# A minibinder against ferrous iron transport protein A

The target, ferrous iron transport protein A from Psychromonas: MFLSDLKVGDSAYIINMSNMDVAIRKKLLNLGFLPNAKVDLLCVAPLGDPLAVVCANNRIALRKSLAQFILVKAEK

The starting binder, 75 residues long: GPSAAVEQFRMPRAQLRRAVRRGADPRSVERLFFRAQLLRSVIRAGQASPETRRAFEEARRRLRRAGVNVEEIRP

Folding the sequences together gives this model.
């Protein structure tokens, strides 16, 4: 599943990231978006975009256009 | 552009401590702060509905009650 598929209040583990600009990918890697890192979905704006997540103690807003290319394994 | 696709938020530690001294739950205040920042980003992107603007102002009002300085959380 992708990070964009996660429900508010749930967590998942990052598998990989694909199909994104090199600079954005590097920024996410520096923020701790690494293989097997835990990401929590805290909330989503009313139209489903952007998403607010916690990863590696970083609180980050992500556009859905990026989250749909972050492959994750749901915690449950 | 692409930098707007990823935005990092951080709550100032002094403001969190002030809210806690006033009896607020730190996790609740931090979540509310993060929610306010998310709604602000929607407003600044020009994608806000009236409901989004109302929720943003309500979040700012609740943060102010908790002792958080909301002047830096403007549309």

The site centred on the target strand running from Asn58 to Leu62. The binder's first strand paired with it, Glu7 and Phe9 making backbone hydrogen bonds to target Ala61 and Arg59, respectively. The binder's second helix lay across the neighbouring sheet and the target loop containing Ala45 and Pro50, with binder Glu30 forming a salt bridge to target Arg59.

All structures and effects here came from a prediction model's assessment of the interface, and none was confirmed by experiment. Each design was made from the best one so far, the incumbent, and compared with it.

## The paired strand and the helix beside it

Glu7Gln + Gln37Met left predicted affinity about the same. Binder position 7 kept its hydrogen bond to target Ala61, as expected of a bond made through the backbone, and helix position 37 had no consistent partner before or after. Binder Gln47 lost its hydrogen bond to target Arg63. The starting binder remained the incumbent.

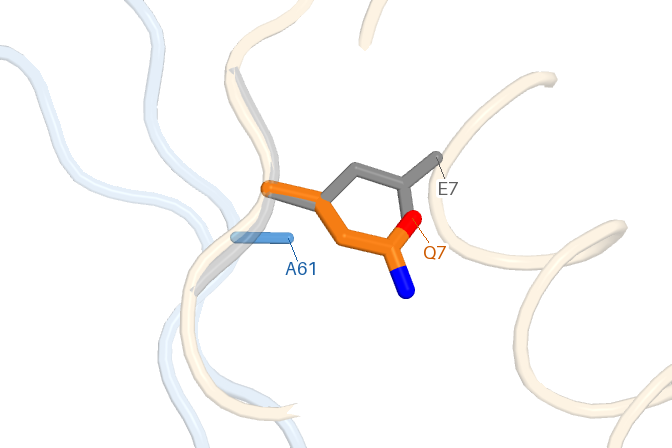
Glu7Gln is shown beside target Ala61, with the old side chain in gray, the new one in orange and the target in blue. Dashes in these pictures mark polar contacts in a single prediction; the description keeps to bonds found in a majority of the models.

Val6Ile + Arg35Tyr came out ahead in the prediction and became the incumbent. Isoleucine gave up valine's backbone hydrogen bond to target Lys27, but kept the packing against Lys27 and Leu28 and reached Leu62 and Leu66 as well. On the helix, Tyr35 met target Cys43, where arginine had found no stable contact. Binder Gln8 and Leu39 also picked up target Ile60 and Ala45, respectively. Burying more nonpolar surface plausibly helped, though either mutation could have been responsible.

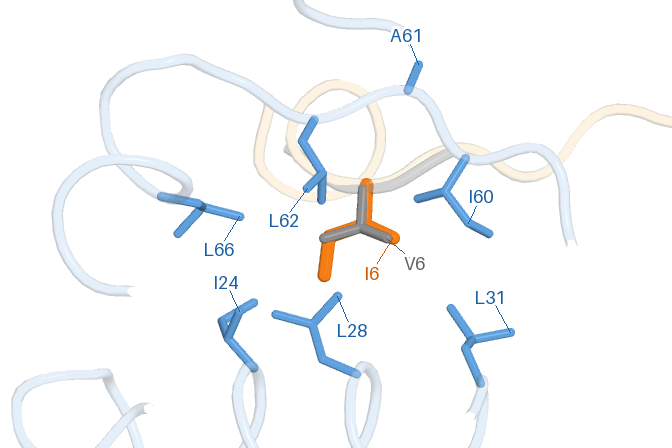
Val6Ile is shown among target Ile24, Leu28, Leu31, Ile60, Leu62 and Leu66.

## The middle of the second helix

With Leu38Ser + Ser49Asn, predicted affinity decreased. Binder Leu38 had sat against target Val44, Ala45, Pro50, Leu51, Ala52 and Ala61, whereas Ser49, in a loop, only grazed target Leu47. The variant could not be placed with confidence, so its contacts were unknown. A small polar serine facing that hydrophobic patch seemed the likelier cause.

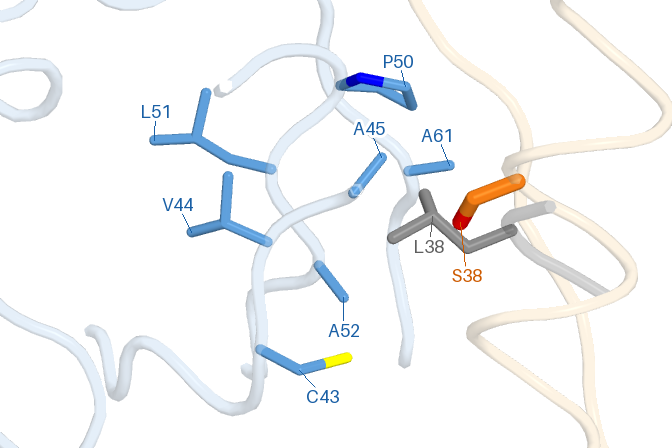
Leu38Ser is shown with target Val44, Ala45, Pro50, Leu51, Ala52 and Ala61.

Leu38Met alone improved the modelled interface and was carried forward. Methionine touched the same target residues as leucine, while binder Leu39 lost a contact with target Pro46, so the contacts did not explain the gain. The longer, unbranched side chain may simply have followed the surface more comfortably.

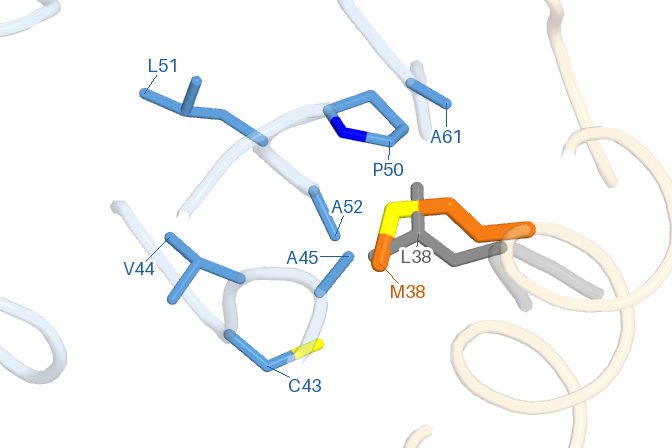
Leu38Met faces the target patch around Val44, Pro50, Ala52 and Ala61.

## Around the target's Pro46 loop

The predicted effect of Val29Ile + Thr52Ile was negative. On the binder's third helix, Ile52 rested against target Pro46, which threonine had only brushed. Position 29, on the second helix, had no lasting target contact as either residue. Nothing in these contacts accounted for the decline.

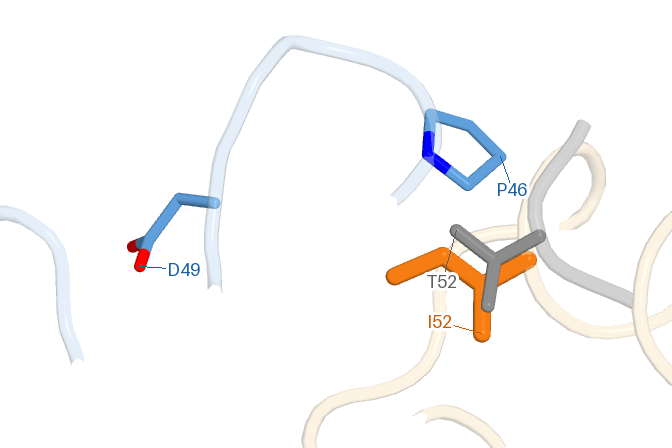
Thr52Ile is shown near target Pro46 and Asp49.

Ser49Pro + Thr52Ile came out about level in the prediction, and the incumbent stood. Binder Pro49 lay against target Leu47, as serine did in the incumbent, and Ile52 again met target Pro46, while the bond from binder Gln47 to target Arg63 disappeared. This cast some suspicion on Val29Ile in the previous design, although proline might instead have offset a cost of Ile52.

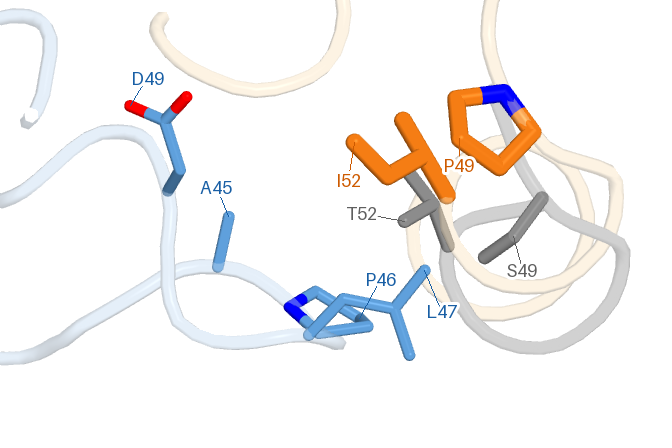
Ser49Pro + Thr52Ile is shown along target Ala45, Pro46, Leu47 and Asp49.

## Across the target's sheet

Phe9Tyr + Tyr35Met gave a far lower predicted affinity. Binder Tyr9 preserved the backbone bond to target Arg59 and the packing against Ala61, and Met35 still touched target Cys43, but binder Met38 lost target Val44. Those were modest changes for so large a drop. The ring at position 35 may have helped seat the helix, though this design could not separate the two mutations.

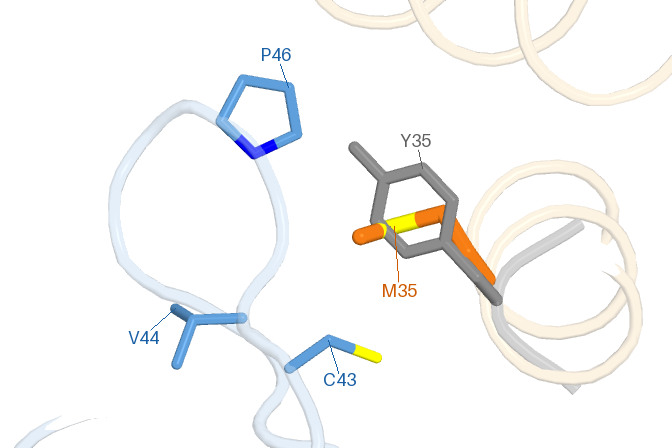
Tyr35Met is shown beside target Cys43, Val44 and Pro46.

Phe34Val + Val42Leu gave a far higher predicted affinity, and both mutations joined the incumbent. Binder Phe34 had contacted target Leu42, Ala52, Arg59 and Ile60; valine kept only Leu42 and Arg59. Two turns along, the binder's new leucine lay against target Pro50, as valine had. Binder Arg31 now reached target Leu42, and binder Tyr35 and Leu39 both reached target Pro46. Trimming one position while enlarging another may have let the whole helix settle better, but the credit belonged to the pair.

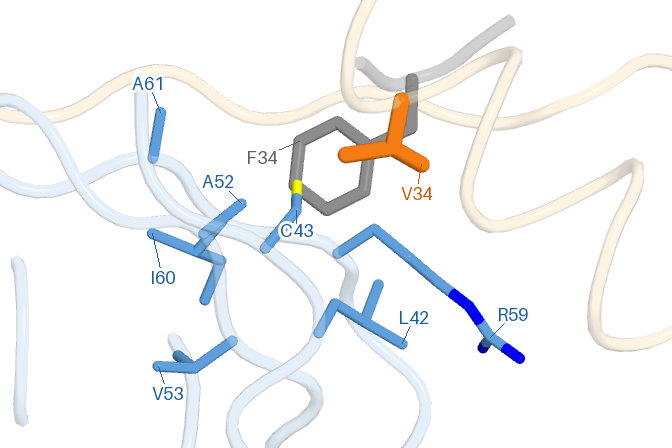
Phe34Val is shown against target Leu42, Ala52, Arg59, Ile60 and their neighbours.

## Strand side chains and the helix face

With Glu7Phe, the modelled interface deteriorated. The backbone bond to target Ala61 survived, and the ring even added packing against that residue, so no lost contact explained the result. Since glutamine had been tolerated earlier, one reading was that this position suited a polar side chain, with a small alanine offering little cover for a ring.

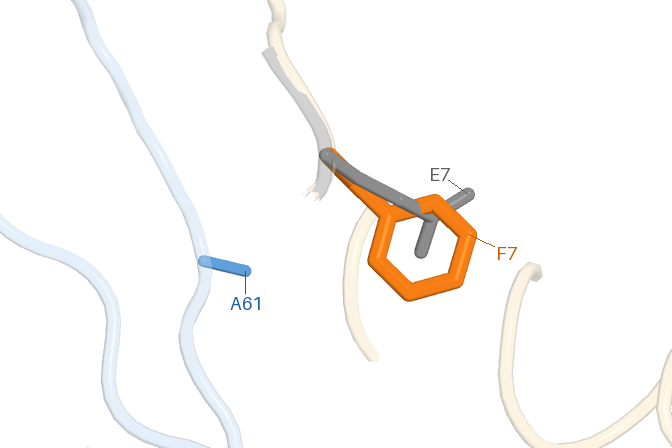
Glu7Phe is shown next to target Ala61.

Arg31Tyr + Met38Phe fell far behind in the prediction. Binder position 31 exchanged target Leu42 for Cys43, and Phe38 added Cys43 to methionine's partners, but the binder's pose shifted. Its Ala5 lost both the backbone bond to target Arg63 and the contact with Leu66. Its Ile6 left target Lys27 for Ala52 and Arg59, bonding to the latter's backbone. One or both rings probably crowded the helix face enough to disturb the strand pairing.

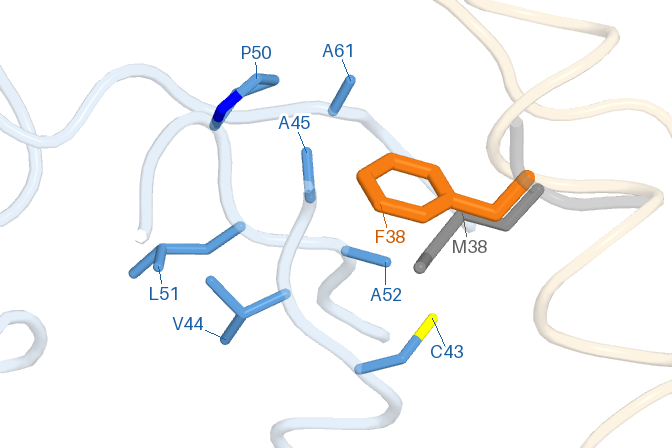
Met38Phe is shown near target Cys43, Val44, Pro50 and Ala52, with the old binder laid onto the new pose.

Ile6Leu + Glu51Asp lowered predicted affinity. Leucine kept target Leu28 and Leu62 and gained Ile60, but lost Lys27 and Leu66, both in helices. Binder position 51 only skimmed target Pro46 with either acid. That pointed tentatively to shape at position 6, where isoleucine's branching seemed to span the pocket better.

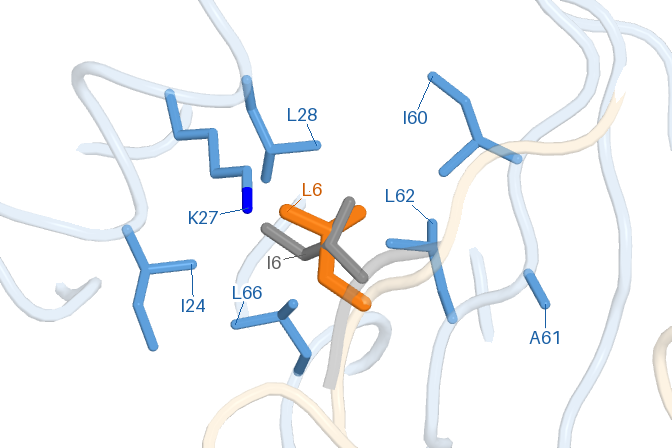
Ile6Leu is shown among target Lys27, Leu28, Ile60, Leu62 and Leu66.

Phe9Tyr on its own had an essentially neutral predicted effect and was not kept. Either residue bonded to the backbone of target Arg59 and leaned on Ala61, and the hydroxyl found no new partner. Tyr35Met thus became the likelier cause of the large loss with Phe9Tyr + Tyr35Met, although the incumbent had changed in between.

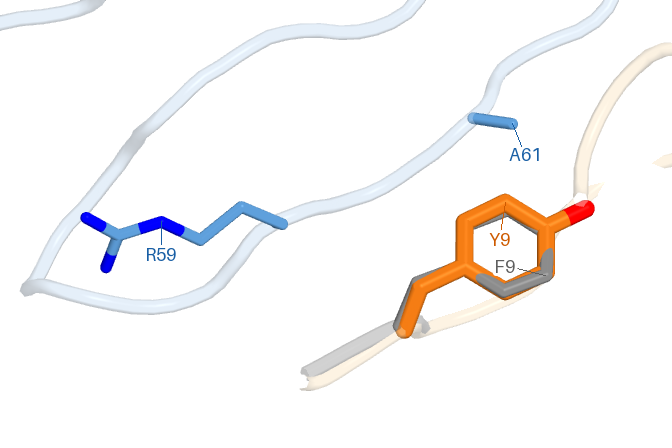
Phe9Tyr is shown with target Arg59 and Ala61.

## Around target Arg63 and Pro50

Ala5Asp + Gln47Glu made no real difference to predicted affinity. Both mutations lay in binder loops. Asp5 retained the backbone bond to target Arg63 and the contact with Leu66, and added packing against Arg63, while Glu47 replaced a hydrogen bond to that arginine with a salt bridge. The cost of taking charged groups out of water may have cancelled their attraction. Neither mutation was kept.

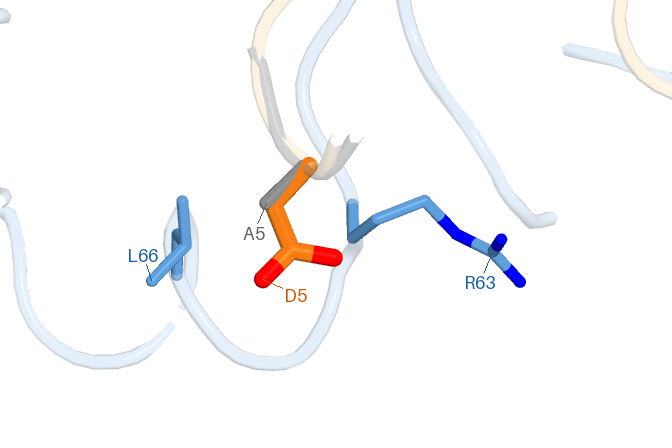
Ala5Asp is shown beside target Arg63 and Leu66.

Ala5Asp + Phe9Tyr roughly tied with the incumbent in the prediction and did not replace it. Binder Asp5 again added packing against target Arg63, and Tyr9 reproduced phenylalanine's contacts with target Arg59 and Ala61. Both positions kept their backbone bonds, which probably explained the tolerance.

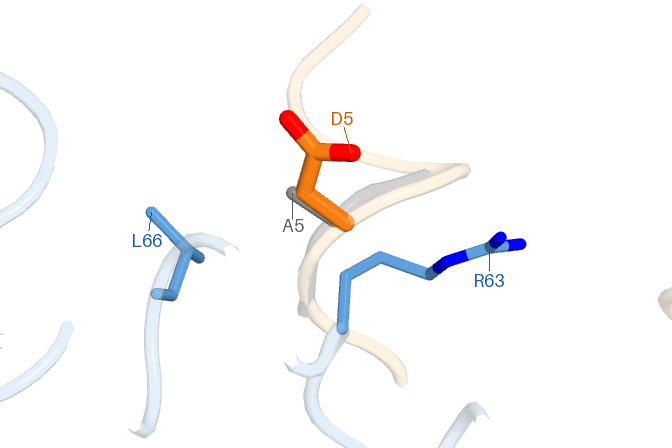
Target Arg63 and Leu66 are drawn around the Ala5Asp mutation.

With Tyr35Asp + Leu42Glu, predicted affinity decreased sharply. Binder Tyr35 had covered target Cys43 and Pro46, and binder Leu42 had covered target Pro50. No reliable arrangement emerged for the variant. Carboxylates would be poorly accommodated against those nonpolar residues, a reasonable explanation, though the share of each mutation was unknown.

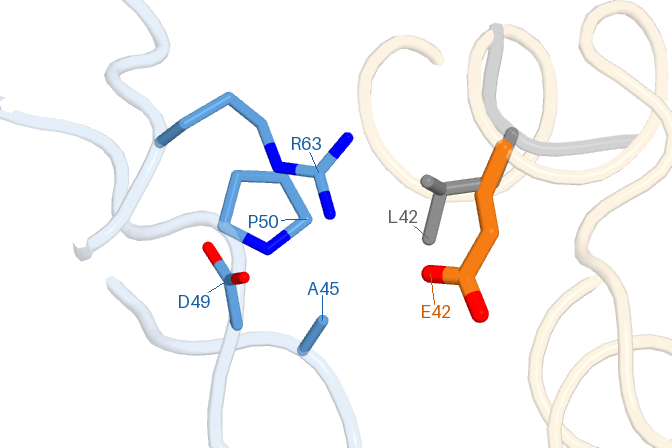
Leu42Glu is shown near target Ala45, Asp49, Pro50 and Arg63, with the variant laid onto the incumbent's pose.

The predicted effect of Ala5Val + Leu42Trp was strongly negative. Binder Val5 lost alanine's backbone bond to target Arg63 and its contact with Leu66, only glancing off Ala61, Leu62 and Arg63. Tryptophan extended from target Pro50 to Asp49 and Arg63. Binder Ala55 gained target Pro46, but binder Tyr35 and Leu39 lost it. The large ring may have displaced the helix, or the branched valine may have disturbed the entry to the strand.

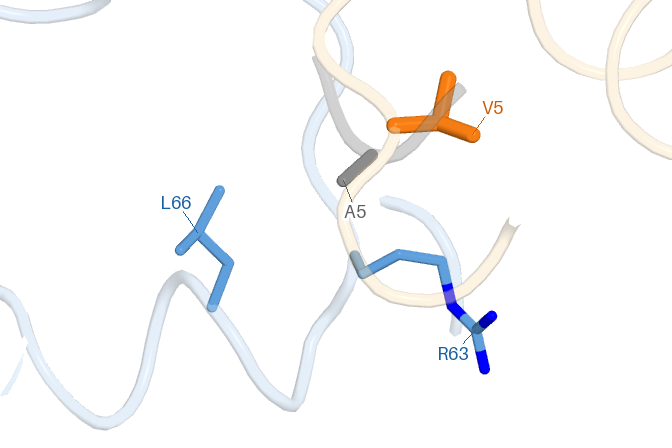
Ala5Val is shown with target Arg63 and Leu66.

## The interface as a whole

The best design carried Val6Ile + Phe34Val + Arg35Tyr + Leu38Met + Val42Leu. It came out far ahead of the starting binder in the prediction, and its interface was modelled with confidence.

Its sequence: GPSAAIEQFRMPRAQLRRAVRRGADPRSVERLFVYAQMLRSLIRAGQASPETRRAFEEARRRLRRAGVNVEEIRP

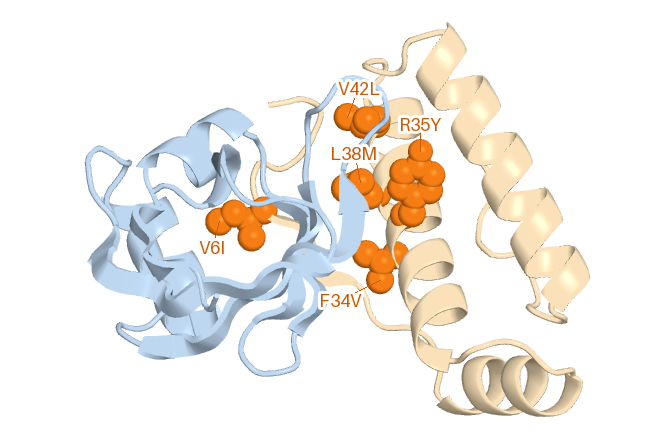
The whole final complex is shown with the target in pale blue, the binder in pale orange and the side chains that differ from the start as orange spheres.

The predictions favored a binder that paired a strand with the target, using the backbone at positions 5, 7 and 9 to bond to target Arg63, Ala61 and Arg59. Alanine or aspartate served at 5, glutamate or glutamine at 7, and phenylalanine or tyrosine at 9. At position 6, the better designs placed isoleucine against target Lys27, Leu28, Leu62 and Leu66.

Along the binder's helix, they favored a largely nonpolar face of well-matched sizes: flexible methionine at 38 on the hydrophobic patch, small valine at 34 together with leucine at 42, and tyrosine at 35 over target Cys43 and Pro46. Of these, only methionine's gain was shown in isolation. Binder Glu30 and Gln47 supplied polar partners for target Arg59 and Arg63, and extra negative charge near Arg63 brought no predicted benefit.

The predictions argued against phenylalanine at binder position 7 and, on the evidence of paired mutations, against leucine at 6, methionine at 35, serine or acids on the nonpolar helix face, and large rings at 31, 38 or 42. Added contacts did not raise predicted affinity when they came with disrupted strand pairing.